Substitutions in an antibody Fv against an archaeal sigma-70 region 4 domain protein

Target, an archaeal RNA polymerase sigma factor 70 region 4 type 2 domain-containing protein: MANRKREREQGKNDSKATAMQQSAEILLPTHIFQDRQVSVLEAISEFMKDSMGLTYHEIAVMLNRDDRTIWTCYNRAREKRKK

Starting Fv, numbered sequentially along each chain: VH: EVQLQQSGAELVKPGASVKLSCTASGFTFTDYVMHWVKQRPEQGLEWIGRIDSEEGSIKYDPKFQGKATITADTSSNTAYLQLSSLTSEDTAVYYCARSFLTGYWGQGTTLTVSS VL: DIVLTQSQKFMSTSVGDRVSVTCKASQNAGGLMAWYQQKPGQSPKALIYSVINRHSGVPDRFTGSGSGTDFTLTISNVQSEDLAEYFCQQTDGAIVTFGGGTKLEIK

In silico complex, binder last:
């Protein structure tokens, strides 16, 4: 019984419509938030892209965001680092 | 259904090159990173590298730079691993895998390098 | 590169037992540790991603834990079909490394 319930919930988590019940945990190092010129979502997007090696789509799914939002945040972080 | 279908076994001579393929179905190919992994008999798993075909970036383990070339053809949903200057140390099973977070692996391709 | 060490190359256990497979990283591996099961003659199968998250279809008896440099895959109520080799895997800077593997034998 529990495995079937968990499997249904996980199947729903593969859909954007049910992403609010996602239980995955990702640990983020606090140092990525130290640059005050970079927003929180920008820092997370940059870390997940560069350190975790994920695609924009994978990041968007994990954060329940649109792919384009992640692309924008990543590129804004990159531009801010150029200074 | 997510599937990664790899090309058939290869028997090649030392010094040659070989190109292995991995054809994806059941998902949008550019949404996920494709990885290549080597496994020799009684050896562990060795990561070769990956390709992000969404933006065209490629990364290799330093041990495979110069040995391996990873490419992809998004029109055919196929990732490729080319191995050059083959030696007996290249005899192994080679796996493709879609993004480790989602956990799908191909069936493996056996490469035998023998005189 | 982060080196992953699985100090136990072989472990032997009995059906119904609880066994823990350990993986030690050469430096802080963060939250990207994963675990794979490979049965003889088969491709690896994903068990755990991001330290604690079970992949779809993986039984509850498989549990991931750990942080920093020390990570564990625990198999409770071991079953005969758990005869396999278990590998840890991490990602850092988009570079992936695997542990050397732990072969679990069932008496």
């Amino acid at each position: 019984m529990a495995n079937r319930k968990r499997e249904r919930e996980q199947g729903k988590n593969d859909s954007k419509a049910t992403a609010m019940q996602q239980s995955a945990e990702i640990l983020l190092p606090t140092h990525i938030f130290q640059d005050r010129q970079v927003s929180v979502l920008e820092a997370i997007s940059e870390f997940m892209k560069d350190s975790m090696g994920l695609t924009y789509h994978e990041i968007a799914v994990m954060l329940n965001r649109d792919d384009r939002t992640i692309w924008t945040c990543y590129n804004r972080a990159r531009e801010k680092r150029k200074k | 259904e997510v599937q990664l279908q790899q090309s058939g076994a290869e028997l090649v001579k030392p010094g040659a090159s070989v190109k292995l393929s991995c054809t994806a179905s059941g998902f949008t190919f550019t949404d996920y990173v494709m990885h290549w992994v080597k496994q020799r008999p009684e050896q562990g798993l060795e990561w070769i590298g990956r390709i992000d075909s969404e933006e065209g970036s490629i990364k290799y383990d330093p041990k495979f730079q110069g040995k391996a070339t990873i490419t992809a053809d998004t029109s055919s949903n196929t990732a490729y691993l080319q191995l050059s200057s083959l030696t007996s140390e290249d005899t192994a099973v080679y796996y493709c895998a879609r993004s480790f977070l989602t956990g799908y692996w191909g069936q493996g391709t056996t490469l035998t390098v023998s005189s | 590169d982060i080196v992953l060490t699985q100090s136990q190359k072989f472990m032997s256990t009995s059906v119904g037992d609880r066994v823990s497979v350990t993986c030690k990283a050469s430096q802080n591996a963060g939250g990207l540790m994963a675990w794979y099961q490979q049965k003889p003659g088969q491709s690896p199968k994903a068990l755990i991603y991001s330290v604690i998250n079970r992949h779809s279809g993986v039984p509850d008896r498989f549990t991931g834990s750990g942080s920093g440099t020390d990570f564990t895959l625990t198999i409770s109520n071991v079953q005969s079909e758990d005869l396999a080799e278990y590998f840890c895997q991490q990602t850092d800077g988009a570079i992936v490394t695997f542990g050397g593997g732990t072969k679990l034998e069932i008496k």

The starting heavy chain met target K49 and T55 through E58, along with L54 and M62, while the light chain met A24, E25, S51 and M52. Every structure and outcome here was computed, not measured in a lab. Each step was compared with the baseline, the best design up to then.

Step 1, light-chain N53→S, G93→L and A94→G, left predicted binding about the same, and the baseline stayed. S53 kept the hydrogen bond to target E25's backbone but lost the packing on A24. The CDR-L3 backbone traded its bonds to target S51 for one to D50, so gains and losses may have cancelled.

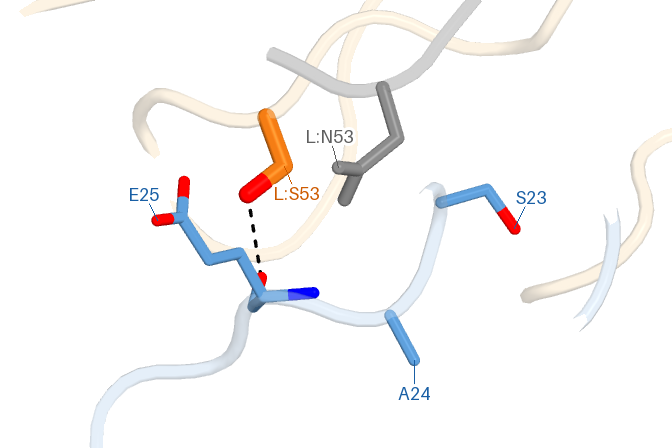
Light-chain N53→S near target S23, A24 and E25, with the old side chain gray, the new one orange and target residues blue. The close-ups each come from a single predicted structure, whose polar contacts are dashed; the discussion ignores those that don't recur across predictions.

Step 2 tried heavy-chain Y32→D and light-chain G31→K. Predicted binding was far weaker, with no reliable pose, and both were dropped. Y32 had rested on target E58, which an aspartate might repel, while the lysine added bulk and charge beside target L27.

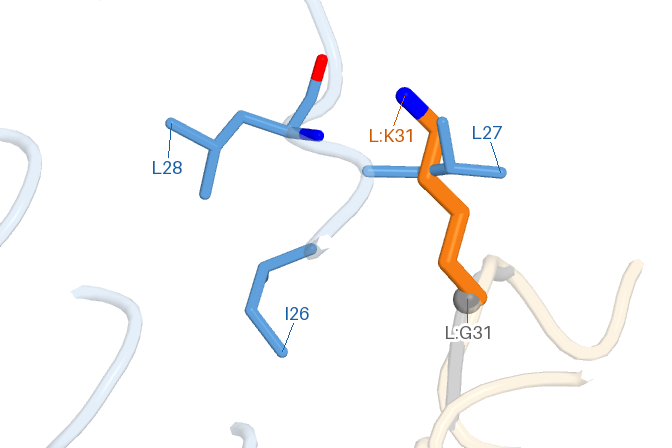
Light-chain G31→K, overlaid on the baseline pose, near target I26, L27 and L28.

In step 3, heavy-chain R50→Y and E54→W with light-chain R54→Q were expected to reduce affinity sharply and were discarded. The complex could not be placed with confidence. Of the three original residues, heavy-chain E54 had done the most, pairing with target K49 and bonding to Y56's backbone. Tryptophan cannot form that salt bridge, though its own effect was not isolated.

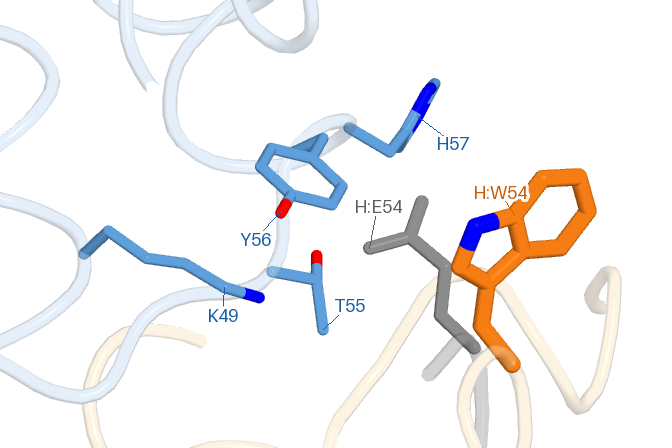
Heavy-chain E54→W, overlaid on the baseline pose, near target K49, T55, Y56 and H57.

Heavy-chain D31→G, Y32→R and S99→A, in step 4, made predicted binding much weaker and were rejected. No dependable pose emerged. D31 had lain against target H57, Y32 had packed on E58, and S99 had hydrogen-bonded to E58, so three neighboring contacts were disturbed at once.

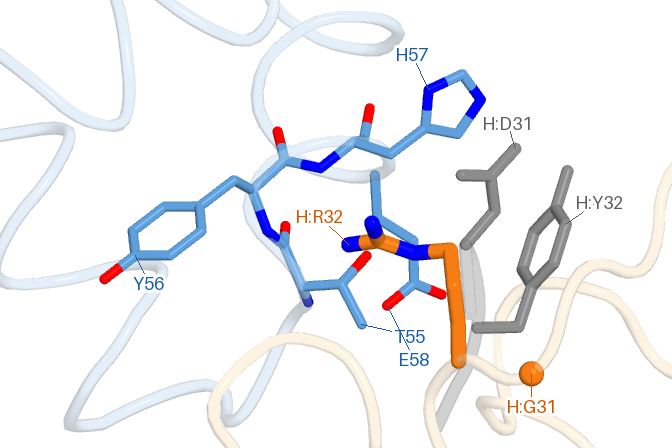
Heavy-chain Y32→R and D31→G, overlaid on the baseline pose, near target T55, Y56, H57 and E58.

Step 5 combined heavy-chain D52→Y with light-chain G93→L, giving stronger predicted binding and a new baseline. In a shifted pose, the tyrosine exchanged a salt bridge to target K49 for packing on K49, T55 and Y56 and a bond to Y56's backbone. Heavy-chain E54 lost its own bond there but also escaped the like charge of target D67. L93 gave up a backbone bond and only grazed target D50 and S51, so the tyrosine seemed the likelier contributor.

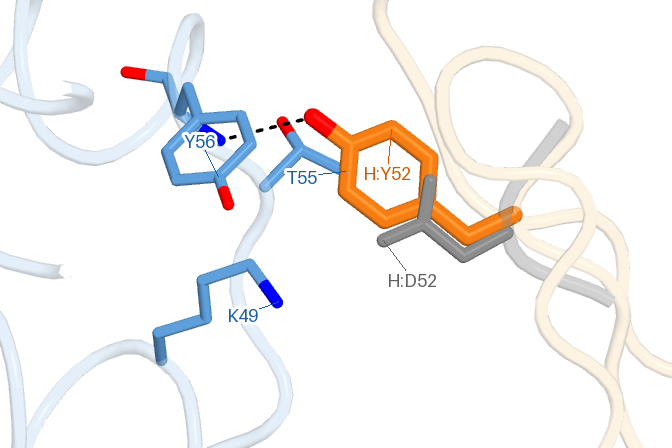
Heavy-chain D52→Y near target K49, T55 and Y56, with the old binder overlaid on the new pose.

With heavy-chain D31→F and R50→H and light-chain A94→T in step 6, predicted binding fell steeply, so the baseline held. The pose became uncertain. R50 had been bonding to the backbone of target G53, which a shorter histidine might not reach, and the other two substitutions put larger side chains close to the target.

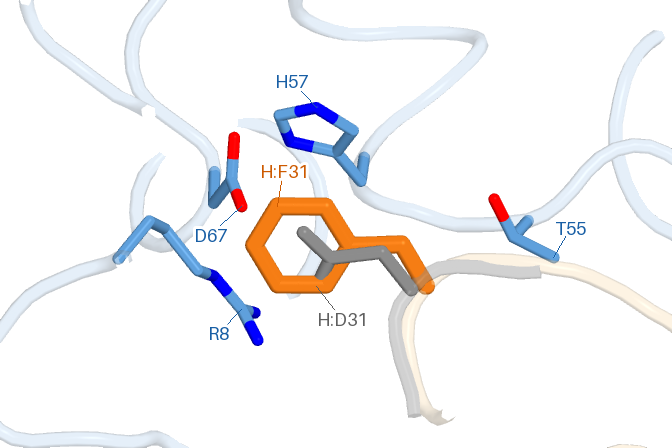
Heavy-chain D31→F, overlaid on the baseline pose, near target R8, T55, H57 and D67.

Step 7, heavy-chain D31→P and light-chain S50→A, was expected to reduce affinity greatly and was not kept. It yielded no trustworthy pose. S50 had only brushed the target, whereas D31's backbone had bonded to target T55. Proline restricts the backbone and may have distorted that loop.

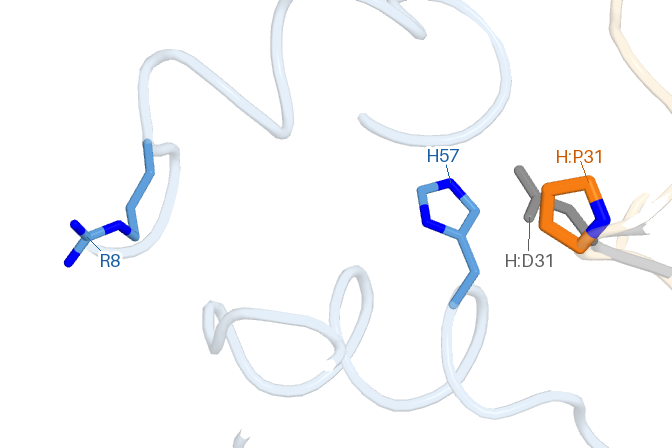
Heavy-chain D31→P near target R8 and H57.

Step 8 introduced heavy-chain G26→S and S99→R and light-chain T91→M. Predicted binding was far weaker, and all were set aside. Arginine might seem a natural partner for target E58, but it is much larger than the serine that had bonded there, and methionine added bulk near target S51 and M52. Without a credible pose, crowding was only a guess.

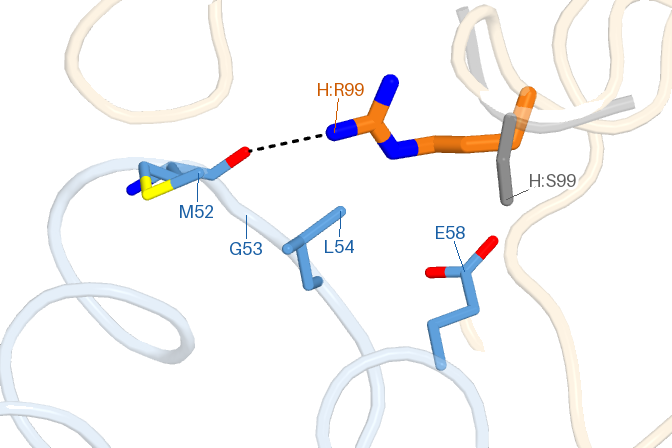
Heavy-chain S99→R near target M52, G53, L54 and E58.

Heavy-chain T30→Y and D31→V with light-chain A94→L made up step 9, which weakened predicted binding and left the baseline in place. The pose moved, yet V31 kept both the backbone bond to target T55 and the packing on H57. Y30 found no lasting contact, and L94 merely skimmed the surface. These contacts did not explain the loss.

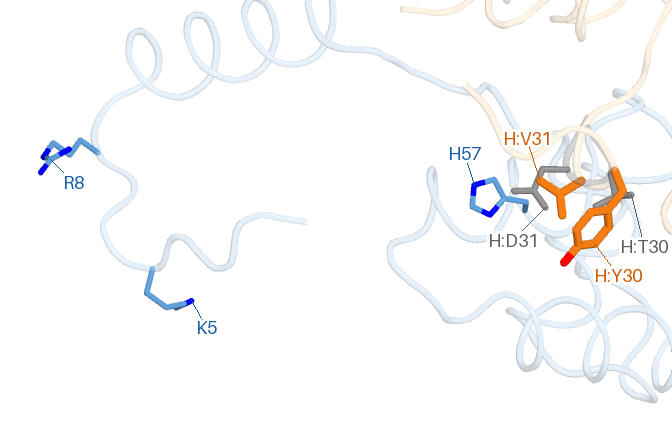
Heavy-chain D31→V and T30→Y near target K5, R8 and H57.

In step 10, heavy-chain E54→Q and T102→L with light-chain G30→D were expected to enhance affinity, and they joined the baseline. E54 had by then lost steady contact, Q54 only grazed target Y56, and the other two positions made no firm contact before or after. The pose shifted, however, and heavy-chain F100 settled on target L54, suggesting an indirect gain through hydrophobic packing.

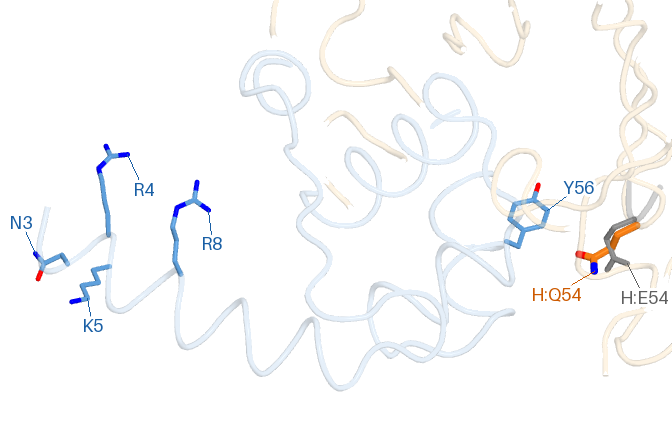
Heavy-chain E54→Q near target N3, R4, K5, R8 and Y56.

Step 11 made heavy-chain E55→D and S99→T and light-chain A94→G. Predicted binding dropped drastically, and none was retained. Each was chemically modest, yet no convincing pose remained. E55 had engaged target K49 and Y56, which a shorter acid might reach less well, and threonine added a branch where S99 had bonded to target E58.

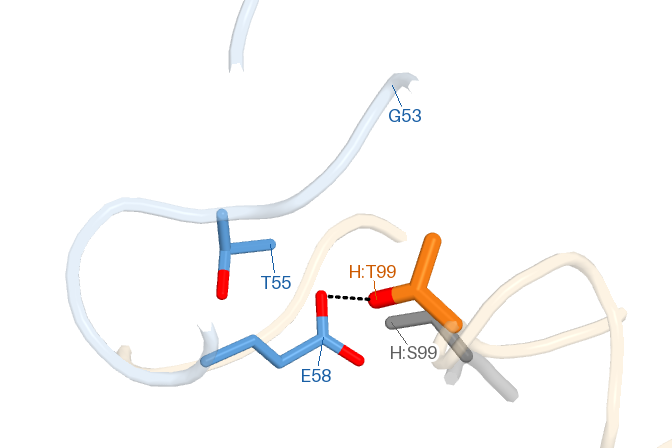
Heavy-chain S99→T near target G53, T55 and E58.

Heavy-chain Y52→D with light-chain V51→I and N53→S gave stronger predicted binding in step 12 and became the baseline. The restored aspartate gave up the tyrosine's packing, but the larger I51 reached target L27, and S53 kept the backbone bond to E25 while packing there instead of on A24. Light-chain D30 now lay on target P29 and hydrogen-bonded to H31, and heavy-chain F100 added target M52. These gains plausibly outweighed the lost ring.

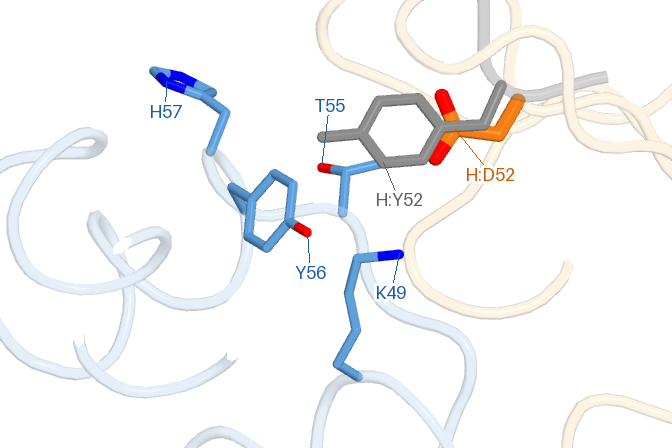
Heavy-chain Y52→D near target K49, T55, Y56 and H57.

Step 13, heavy-chain Q54→E and E55→D with light-chain H55→F, was expected to enhance affinity and was carried forward. E54 formed a salt bridge with target K49, packed on T55 and Y56, and bonded to the backbones of Y56 and H57, despite sitting near D67. D55 kept its bridge to K49 but released Y56, perhaps making room for E54. Light-chain position 55 stayed out of steady contact. Evidently E55→D, also part of step 11, was tolerable in this setting.

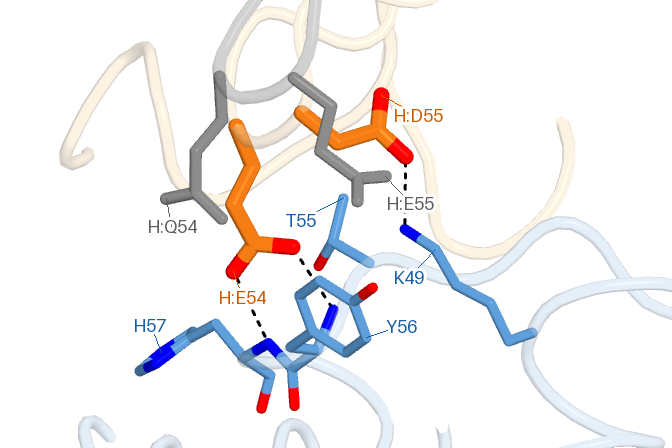
Heavy-chain Q54→E and E55→D near target K49, T55, Y56 and H57.

After heavy-chain S99→Y and light-chain Y49→N in step 14, predicted binding was weaker, so the baseline stood. Y99 lost the hydrogen bond to target E58 and gained nothing. Y49, a framework residue, had covered target A24 and I26, a nonpolar patch that the small, polar asparagine hardly reached.

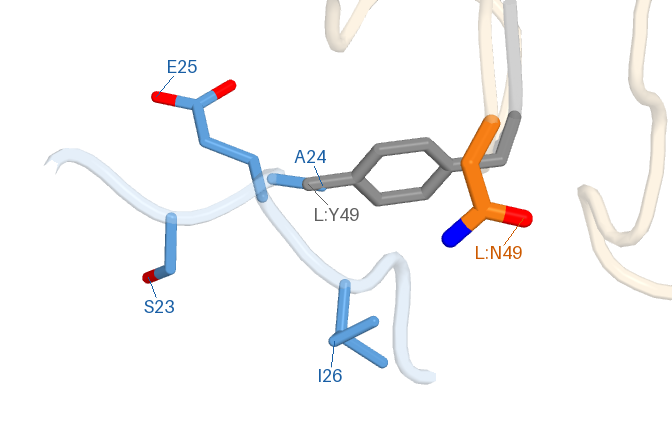
Light-chain Y49→N near target S23, A24, E25 and I26.

Step 15 tried heavy-chain D55→E, S99→R and F100→L, which were expected to reduce affinity severely and were not adopted. E55 regained target Y56, and R99 did form a salt bridge with E58. But L100 lost all of the phenylalanine's packing on target M52, L54 and M62 and its backbone bond to E58, while heavy-chain R50 stopped packing on G53. The new polar contacts apparently could not make up for that.

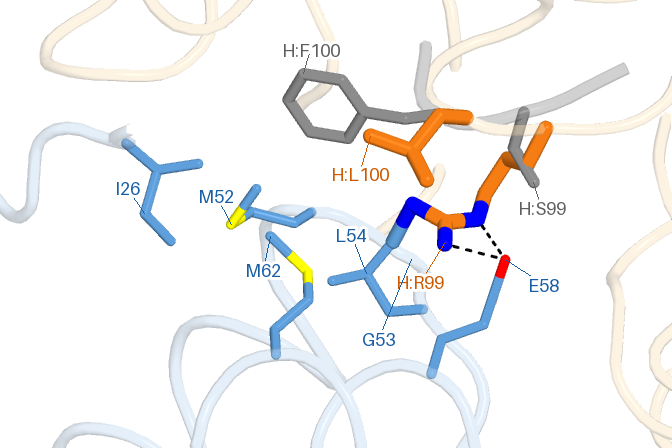
Heavy-chain F100→L and S99→R near target I26, M52, G53, L54, E58 and M62.

The best design came from step 13, with a confidently modelled interface and far stronger predicted binding than the start. It carried heavy-chain E55→D and T102→L and light-chain G30→D, V51→I, N53→S, H55→F and G93→L.

Final Fv: VH: EVQLQQSGAELVKPGASVKLSCTASGFTFTDYVMHWVKQRPEQGLEWIGRIDSEDGSIKYDPKFQGKATITADTSSNTAYLQLSSLTSEDTAVYYCARSFLLGYWGQGTTLTVSS VL: DIVLTQSQKFMSTSVGDRVSVTCKASQNADGLMAWYQQKPGQSPKALIYSIISRFSGVPDRFTGSGSGTDFTLTISNVQSEDLAEYFCQQTDLAIVTFGGGTKLEIK

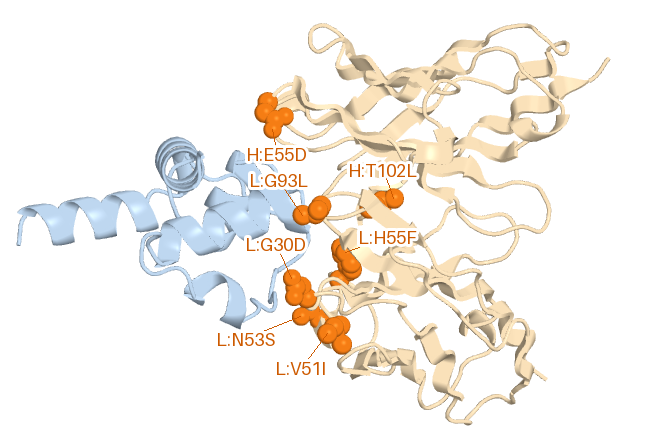
The final complex, with the target pale blue, the binder pale orange and side chains that differ from the start as orange spheres.

The predictions favored acidic heavy-chain residues at 52, 54 and 55 around target K49, aromatic F100 on target M52, L54 and M62, and small, polar S99 with Y32 at target E58. On the light chain, they favored Y49 and I51 on target A24, I26 and L27, L32 against M52, a hydrogen-bonding residue at 53 for E25's backbone, and D30 beside H31.

They argued against replacing heavy-chain D31, Y32, R50 or S99, since every variant that did so had weaker predicted binding, and against trading aromatic packing for smaller side chains at heavy-chain 100 or light-chain 49. Because substitutions always came in groups, these preferences remained inferences about individual positions.